Scientist: Which surface of the target does the binder cover?

Colleague: A mostly helical patch of nonpolar side chains, histidines and positive charges on the bacteriophage T5 Orf172 DNA-binding domain-containing protein from Rhodocollybia butyracea. All structures and binding effects here are computed, not measured.

Scientist: The target sequence is: MARCPTHVLHKLILYRILHAISAADGWGVVYILFEGMTQAGDWIVKIGMSTDLIRRLCEHDRVCPNPARVPLDWIPVNFRRRQEVLLHLRTEIFCVDRPRTLCPFCQRRHAELFTLRPNDVQRVLSALKRLS

The starting 71-residue minibinder, our first reference, is: RAVRKKIRKKLRAFVKEFAKDNDIDDVPDDRIDDAIDELLDIIEDLYPDADDDEYLTYFEELLKELDKEKR

In silico complex, binder last:
């Protein structure tokens, strides 16, 4: 519901593809985590990046002990920040919403969450593979 | 496909103009090619079964939509 119009998202994607890469960006991993389901059966996923996936997963579990969390997939990339932003924008085109509700496991409002219809889970996984 | 080669030429011109309009200087060819591929991917994701004529039509409509809100 509070999502940018699709043509704006397309323009932002083109801008990020063409824009010069930040000197602070570099090699890393972009990953997708399952974080739970809504009552309607939609998936809640987190899309993040890290230079060390195992350390990052341990940090997530330590800060937020969500027992439903499952890594779905990940891919190494040359510019993790740029590629994470691109995947966020591409996912926002078709996601149901970006939830910001208070988490029952850690009492924080998580960023980087996307609600996806079950049929769209493969779309985000395919979009992840296209980053490399 | 000859249609896709002609579409790529139109896309290259569009992407270069888009970069100019957004003050993005000195874009290397590989990033221009990535932007072209993104535009092709958008249409193939929306209309995976389009034939060549439908593909061209949807492509032209996408470019019109992207031009509409150029200030």

Would you expect changing its leucine 39 to alanine and glutamate 69 to threonine to destabilise the complex?

Colleague: Yes, severely: no reliable pose is predicted. In the reference, Leu39 on helix 2 rests against target Leu14, while Glu69 in the tail hydrogen-bonds to target His7 and Lys11. Either change could be responsible.

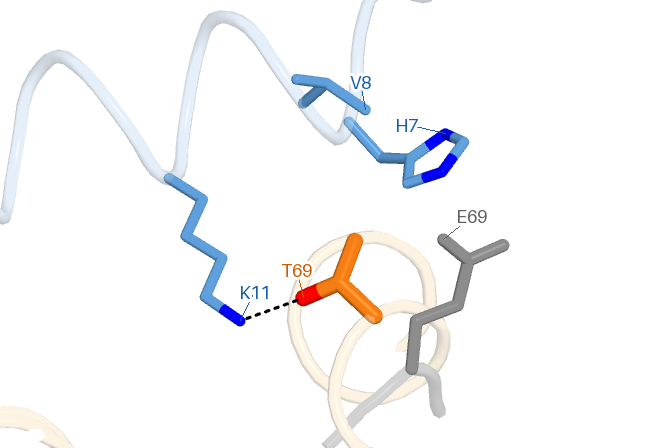
Glutamate 69 to threonine near target His7 and Lys11, with the old side chain gray, the new orange and the target blue. Here and below, any dashes link polar atoms that lie close in one sampled model; the text follows the consensus of the predictions, so the two can differ.

Scientist: Is asparagine 22 to aspartate likely to gain or lose affinity?

Colleague: Likely to lose a great deal, with no convincing pose. Asn22 on helix 1 lies against target Tyr15. Aspartate is similar in size, so its charge may be the problem.

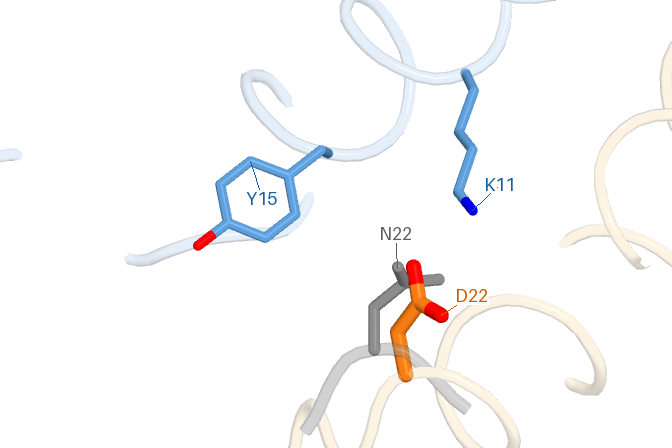
Asparagine 22 to aspartate, with target Lys11 and Tyr15.

Scientist: With glutamate 38 to leucine and leucine 39 to glutamine, is binding tighter or looser?

Colleague: Looser, as predicted. Leu38 keeps target Ile13 and Ile17 and reaches Leu86, but forfeits the salt bridge to Arg90. Gln39 hydrogen-bonds to target His10, yet puts a polar group against Leu14. Their effects can't be separated.

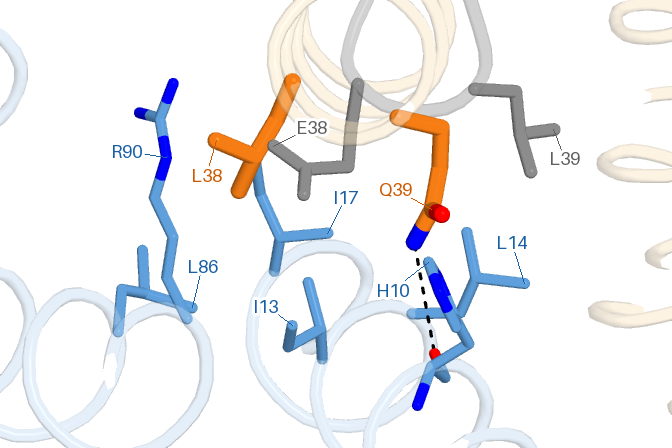
Glutamate 38 to leucine and leucine 39 to glutamine, with target His10, Ile13, Leu14, Ile17, Leu86 and Arg90.

Scientist: Is binding impaired by glutamate 65 to alanine?

Colleague: Yes, badly, in the prediction, and the pose becomes uncertain. Glu65 on helix 3 only grazes target His7, so contacts don't explain it.

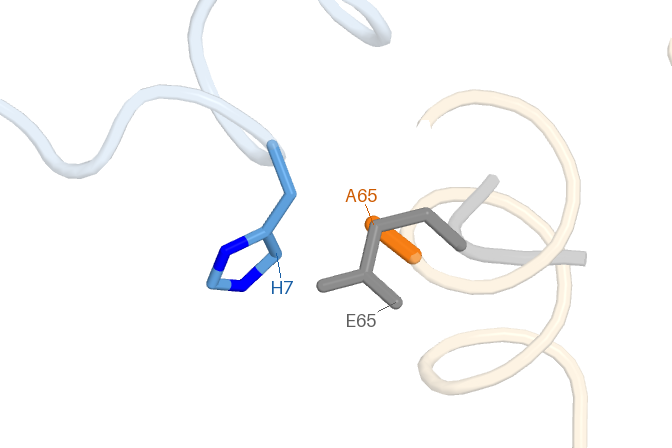
Glutamate 65 to alanine, with target His7.

Scientist: Would isoleucine 24 to methionine, isoleucine 32 to proline, glutamate 65 to glutamine and leucine 66 to isoleucine destabilise the complex?

Colleague: Yes, that is likely. Met24 adds target His19 and Gln65 settles against His7, but the binder shifts. Its Ile66 lacks the earlier backbone bond to target Lys11, and its Arg31 loses hydrogen bonds to the target backbone. Proline might disturb helix 2, though no change is isolated.

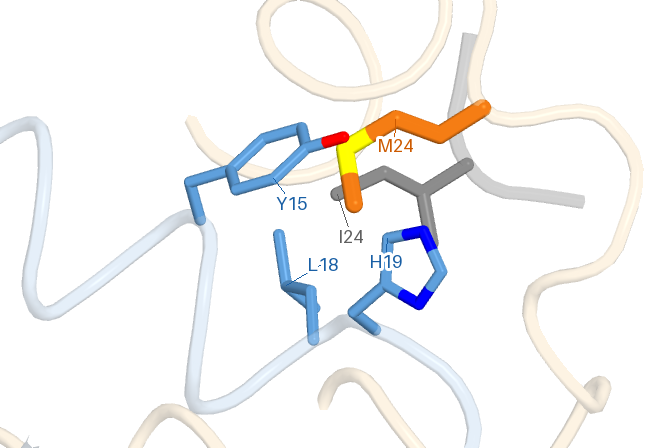
Isoleucine 24 to methionine, with target Tyr15, Leu18 and His19.

Scientist: Does lysine 70 to arginine gain or lose affinity?

Colleague: It likely loses heavily, leaving no dependable pose. Lys70 in the tail hardly meets target Lys11, and arginine keeps the charge, so the cause is unclear.

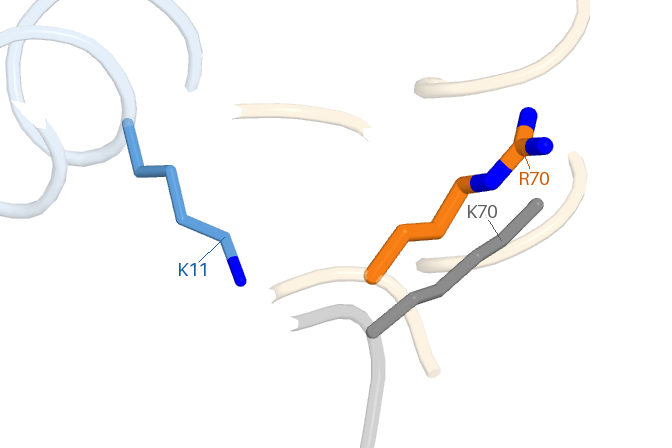
Lysine 70 to arginine, with target Lys11.

Scientist: Is the phenylalanine 14 to tyrosine variant tighter or looser?

Colleague: Predicted to be much looser, without a settled pose. Binder Phe14 on helix 1 has no lasting target contact. Perhaps the added hydroxyl upsets the binder's own core.

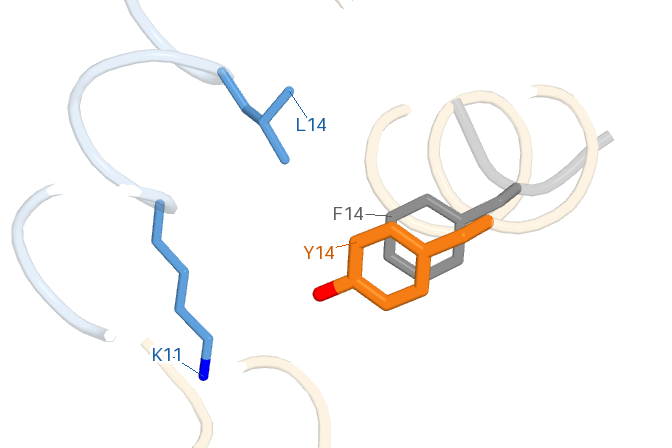
Phenylalanine 14 to tyrosine, with target Lys11 and Leu14.

Scientist: Is binding impaired by glutamate 69 to threonine alone?

Colleague: No, predicted binding is about the same, so the reference stays. Thr69 gives up target His7 but adds a hydrogen bond to Lys11. The earlier paired loss therefore points to binder Ala39, alone or in combination.

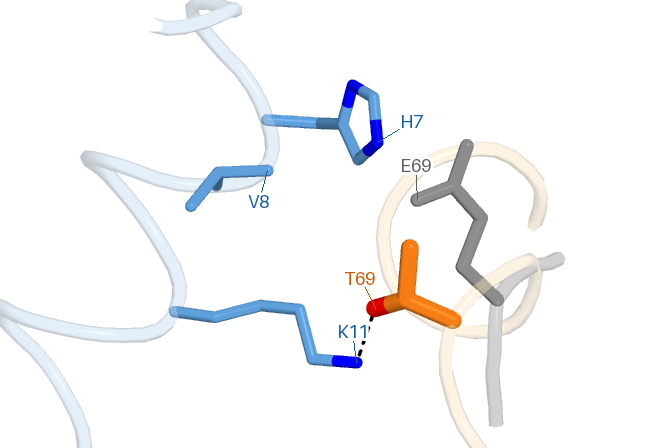
Glutamate 69 to threonine, with target His7, Val8 and Lys11.

Scientist: Would aspartate 34 to glutamate destabilise the complex?

Colleague: No, it likely stabilises it, and this becomes the reference. Asp34 on helix 2 only brushes target Ile17. Glutamate, one carbon longer, lies against Ile17 and forms a salt bridge with target Arg82, so reach seems to matter.

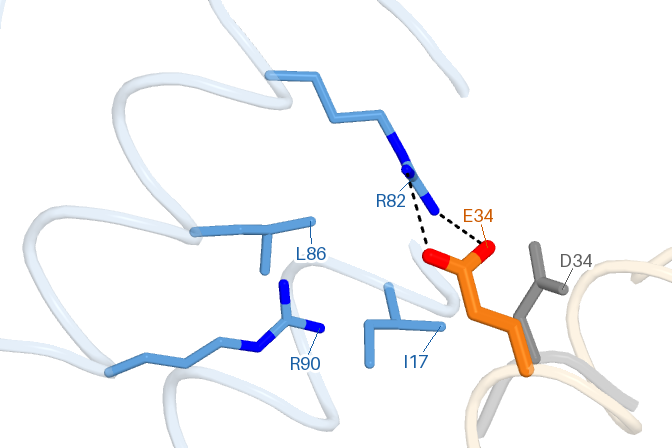
Aspartate 34 to glutamate, with target Ile17 and Arg82.

Scientist: Should phenylalanine 14 to leucine gain or lose affinity?

Colleague: It is expected to lose a lot. Either side chain only skims target Leu14, but binder Asn22, Ala35 and Glu38 lose packing contacts as others form. With tyrosine also faring poorly, phenylalanine may be what holds the binder's helices in position.

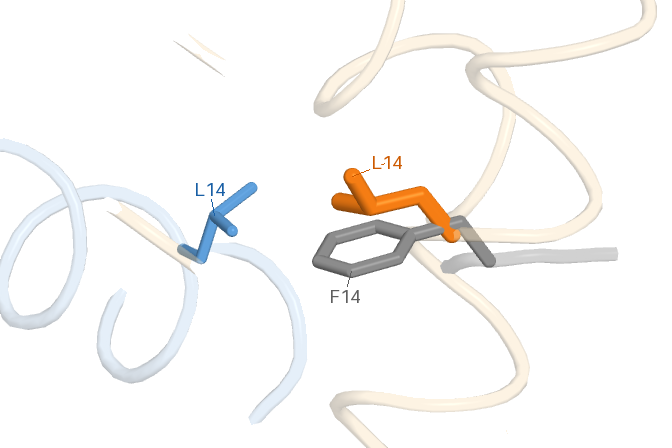
Phenylalanine 14 to leucine, with target Leu14.

Scientist: Tighter or looser with alanine 35 to phenylalanine and aspartate 45 to glutamate?

Colleague: Far looser by prediction, with no credible pose. Both sit on helix 2, Ala35 against target Leu18 and Asp45 just within reach of Arg123. A ring may not fit in alanine's space, but either change could contribute.

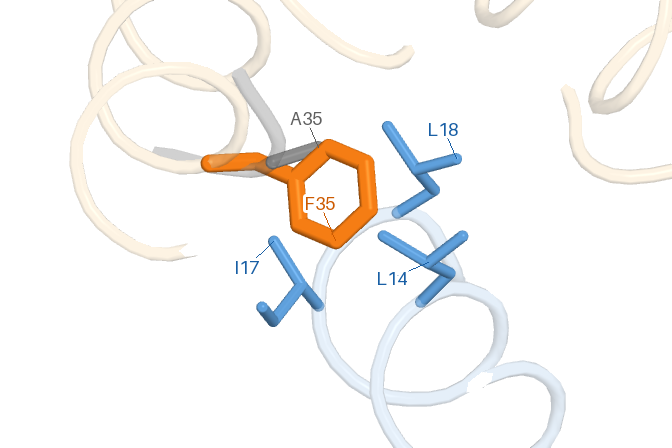
Alanine 35 to phenylalanine, laid onto the earlier pose, with target Leu14, Ile17 and Leu18.

Scientist: Do leucine 66 to isoleucine and glutamate 69 to aspartate impair binding?

Colleague: Not at all; predicted binding improves, and both enter the reference. Position 66 on helix 3 trades target Lys11 for packing against His10 and Leu14, while Asp69 keeps the hydrogen bond to His7. Binder Lys68 also meets that histidine. The helix end may sit better, though the credit belongs to the pair.

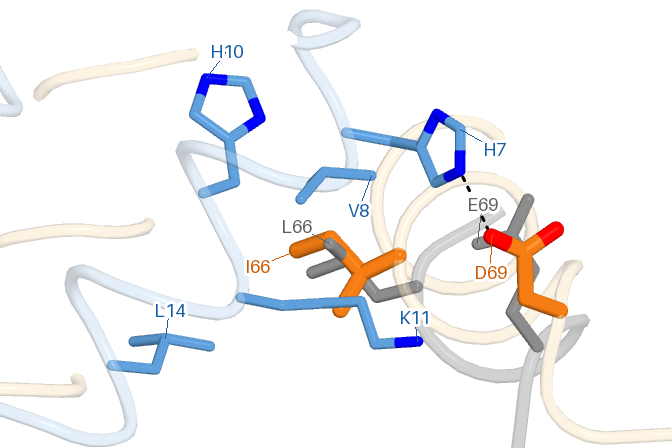
Leucine 66 to isoleucine and glutamate 69 to aspartate, with target His7, His10, Lys11 and Leu14.

Scientist: Would phenylalanine 18 to methionine and isoleucine 66 to methionine destabilise the complex?

Colleague: Yes, probably. Phe18 on helix 1 spans target Lys11, Leu14, Tyr15 and Leu18, and methionine loses Leu18. Met66 adds target His7 and Lys11, yet the pair falls short. Flexible chains may fill this surface less snugly.

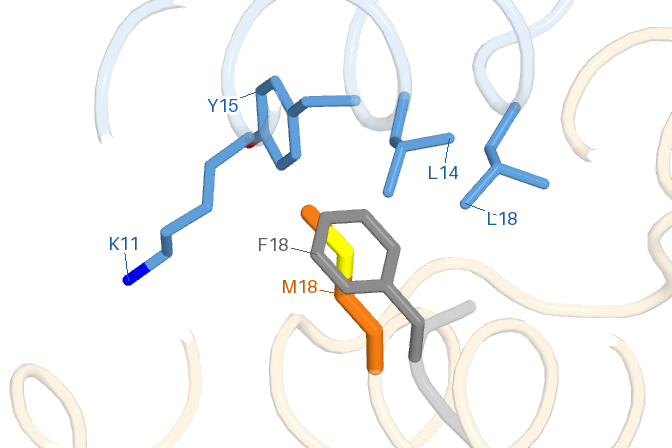
Phenylalanine 18 to methionine, with target Lys11, Leu14, Tyr15 and Leu18.

Scientist: Gain or loss for valine 27 to isoleucine, glutamate 34 to methionine, glutamate 65 to aspartate and aspartate 69 to asparagine?

Colleague: A large predicted loss, with no trustworthy pose. Val27 and Glu65 have only glancing contacts, and Asp69 bonds to target His7. Methionine cannot keep the salt bridge to target Arg82, which is one possible cause among several.

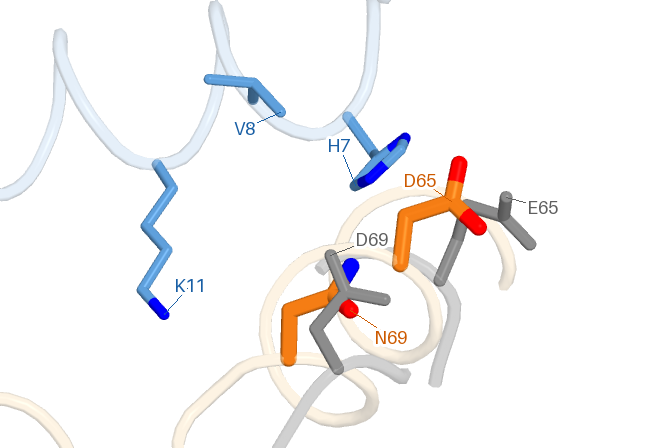
Aspartate 69 to asparagine and glutamate 65 to aspartate, with target His7 and Lys11.

Scientist: Is binding tighter or looser with lysine 6 to arginine and with isoleucine 32, glutamate 38 and leucine 63 each to phenylalanine?

Colleague: Tighter, as modelled, making this the reference. Phe32 presses on target Leu18, which isoleucine only grazed, and Phe63 newly reaches Leu14. Phe38 gives up the Arg90 salt bridge but covers target Ile13, Ile17, Leu86 and Arg90. Binder Arg6 stays off the interface, and Arg31 loses its bonds to the target backbone. Broader nonpolar packing plausibly outweighs those losses. Leu38 touched the same residues in a poorer variant, so contact alone doesn't single out Phe38.

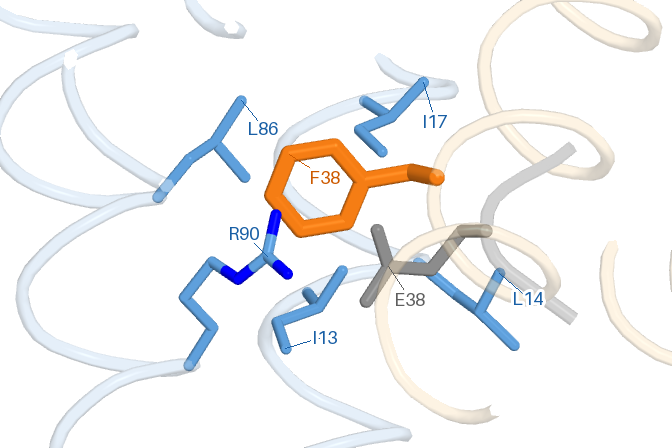
Glutamate 38 to phenylalanine, with target Ile13, Ile17, Leu86 and Arg90.

Scientist: Is binding impaired by aspartate 21 to leucine?

Colleague: No, it is predicted to hold, and the reference stays. Neither side chain at this helix 1 position steadily touches the target.

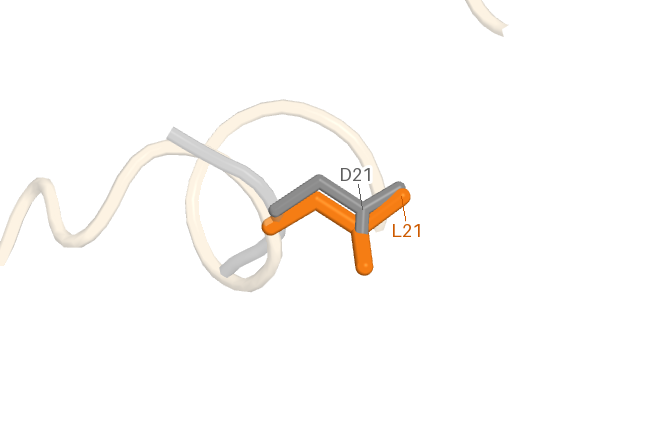
Aspartate 21 to leucine, with no target residue close enough to draw.

Scientist: Which design comes out best?

Colleague: The one carrying Arg6, Phe32, Glu34, Phe38, Phe63, Ile66 and Asp69. It is predicted to bind far better than the start, with a confident interface.

Its sequence is: RAVRKRIRKKLRAFVKEFAKDNDIDDVPDDRFDEAIDFLLDIIEDLYPDADDDEYLTYFEELFKEIDKDKR

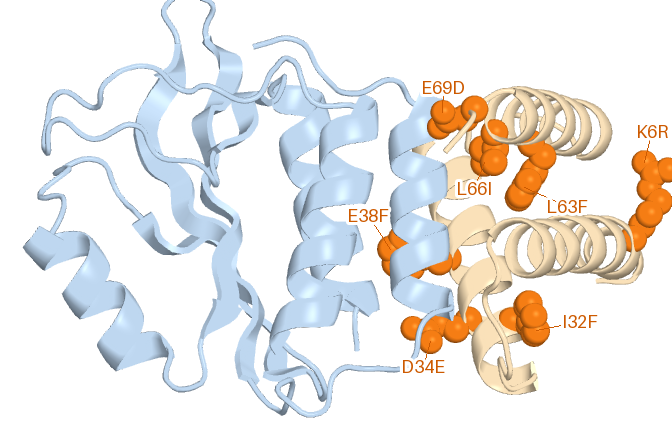
The final complex, with the target pale blue, the binder pale orange and changed side chains as orange spheres.

Scientist: So what does this target want from a binder?

Colleague: The predictions favor nonpolar cover for target Ile13, Leu14, Tyr15, Ile17 and Leu18, supplied by phenylalanines at binder positions 18, 32, 38 and 63, along with Val15, Ile24 and Leu39. Acids suit the neighbouring arginines: binder Glu34 pairs with target Arg82, Asp41 with Arg90 and Arg130, and Asp45 with both of those and Arg123. Binder Glu65 and Ile66 finish against target His7.

They also favor keeping binder Phe14, Asn22, Glu65 and Lys70, where single changes cost heavily despite modest contacts. Less certainly, since these changes came with others, avoid bulk at 35, small or polar residues at 39, proline at 32 and methionine at 18 or 34.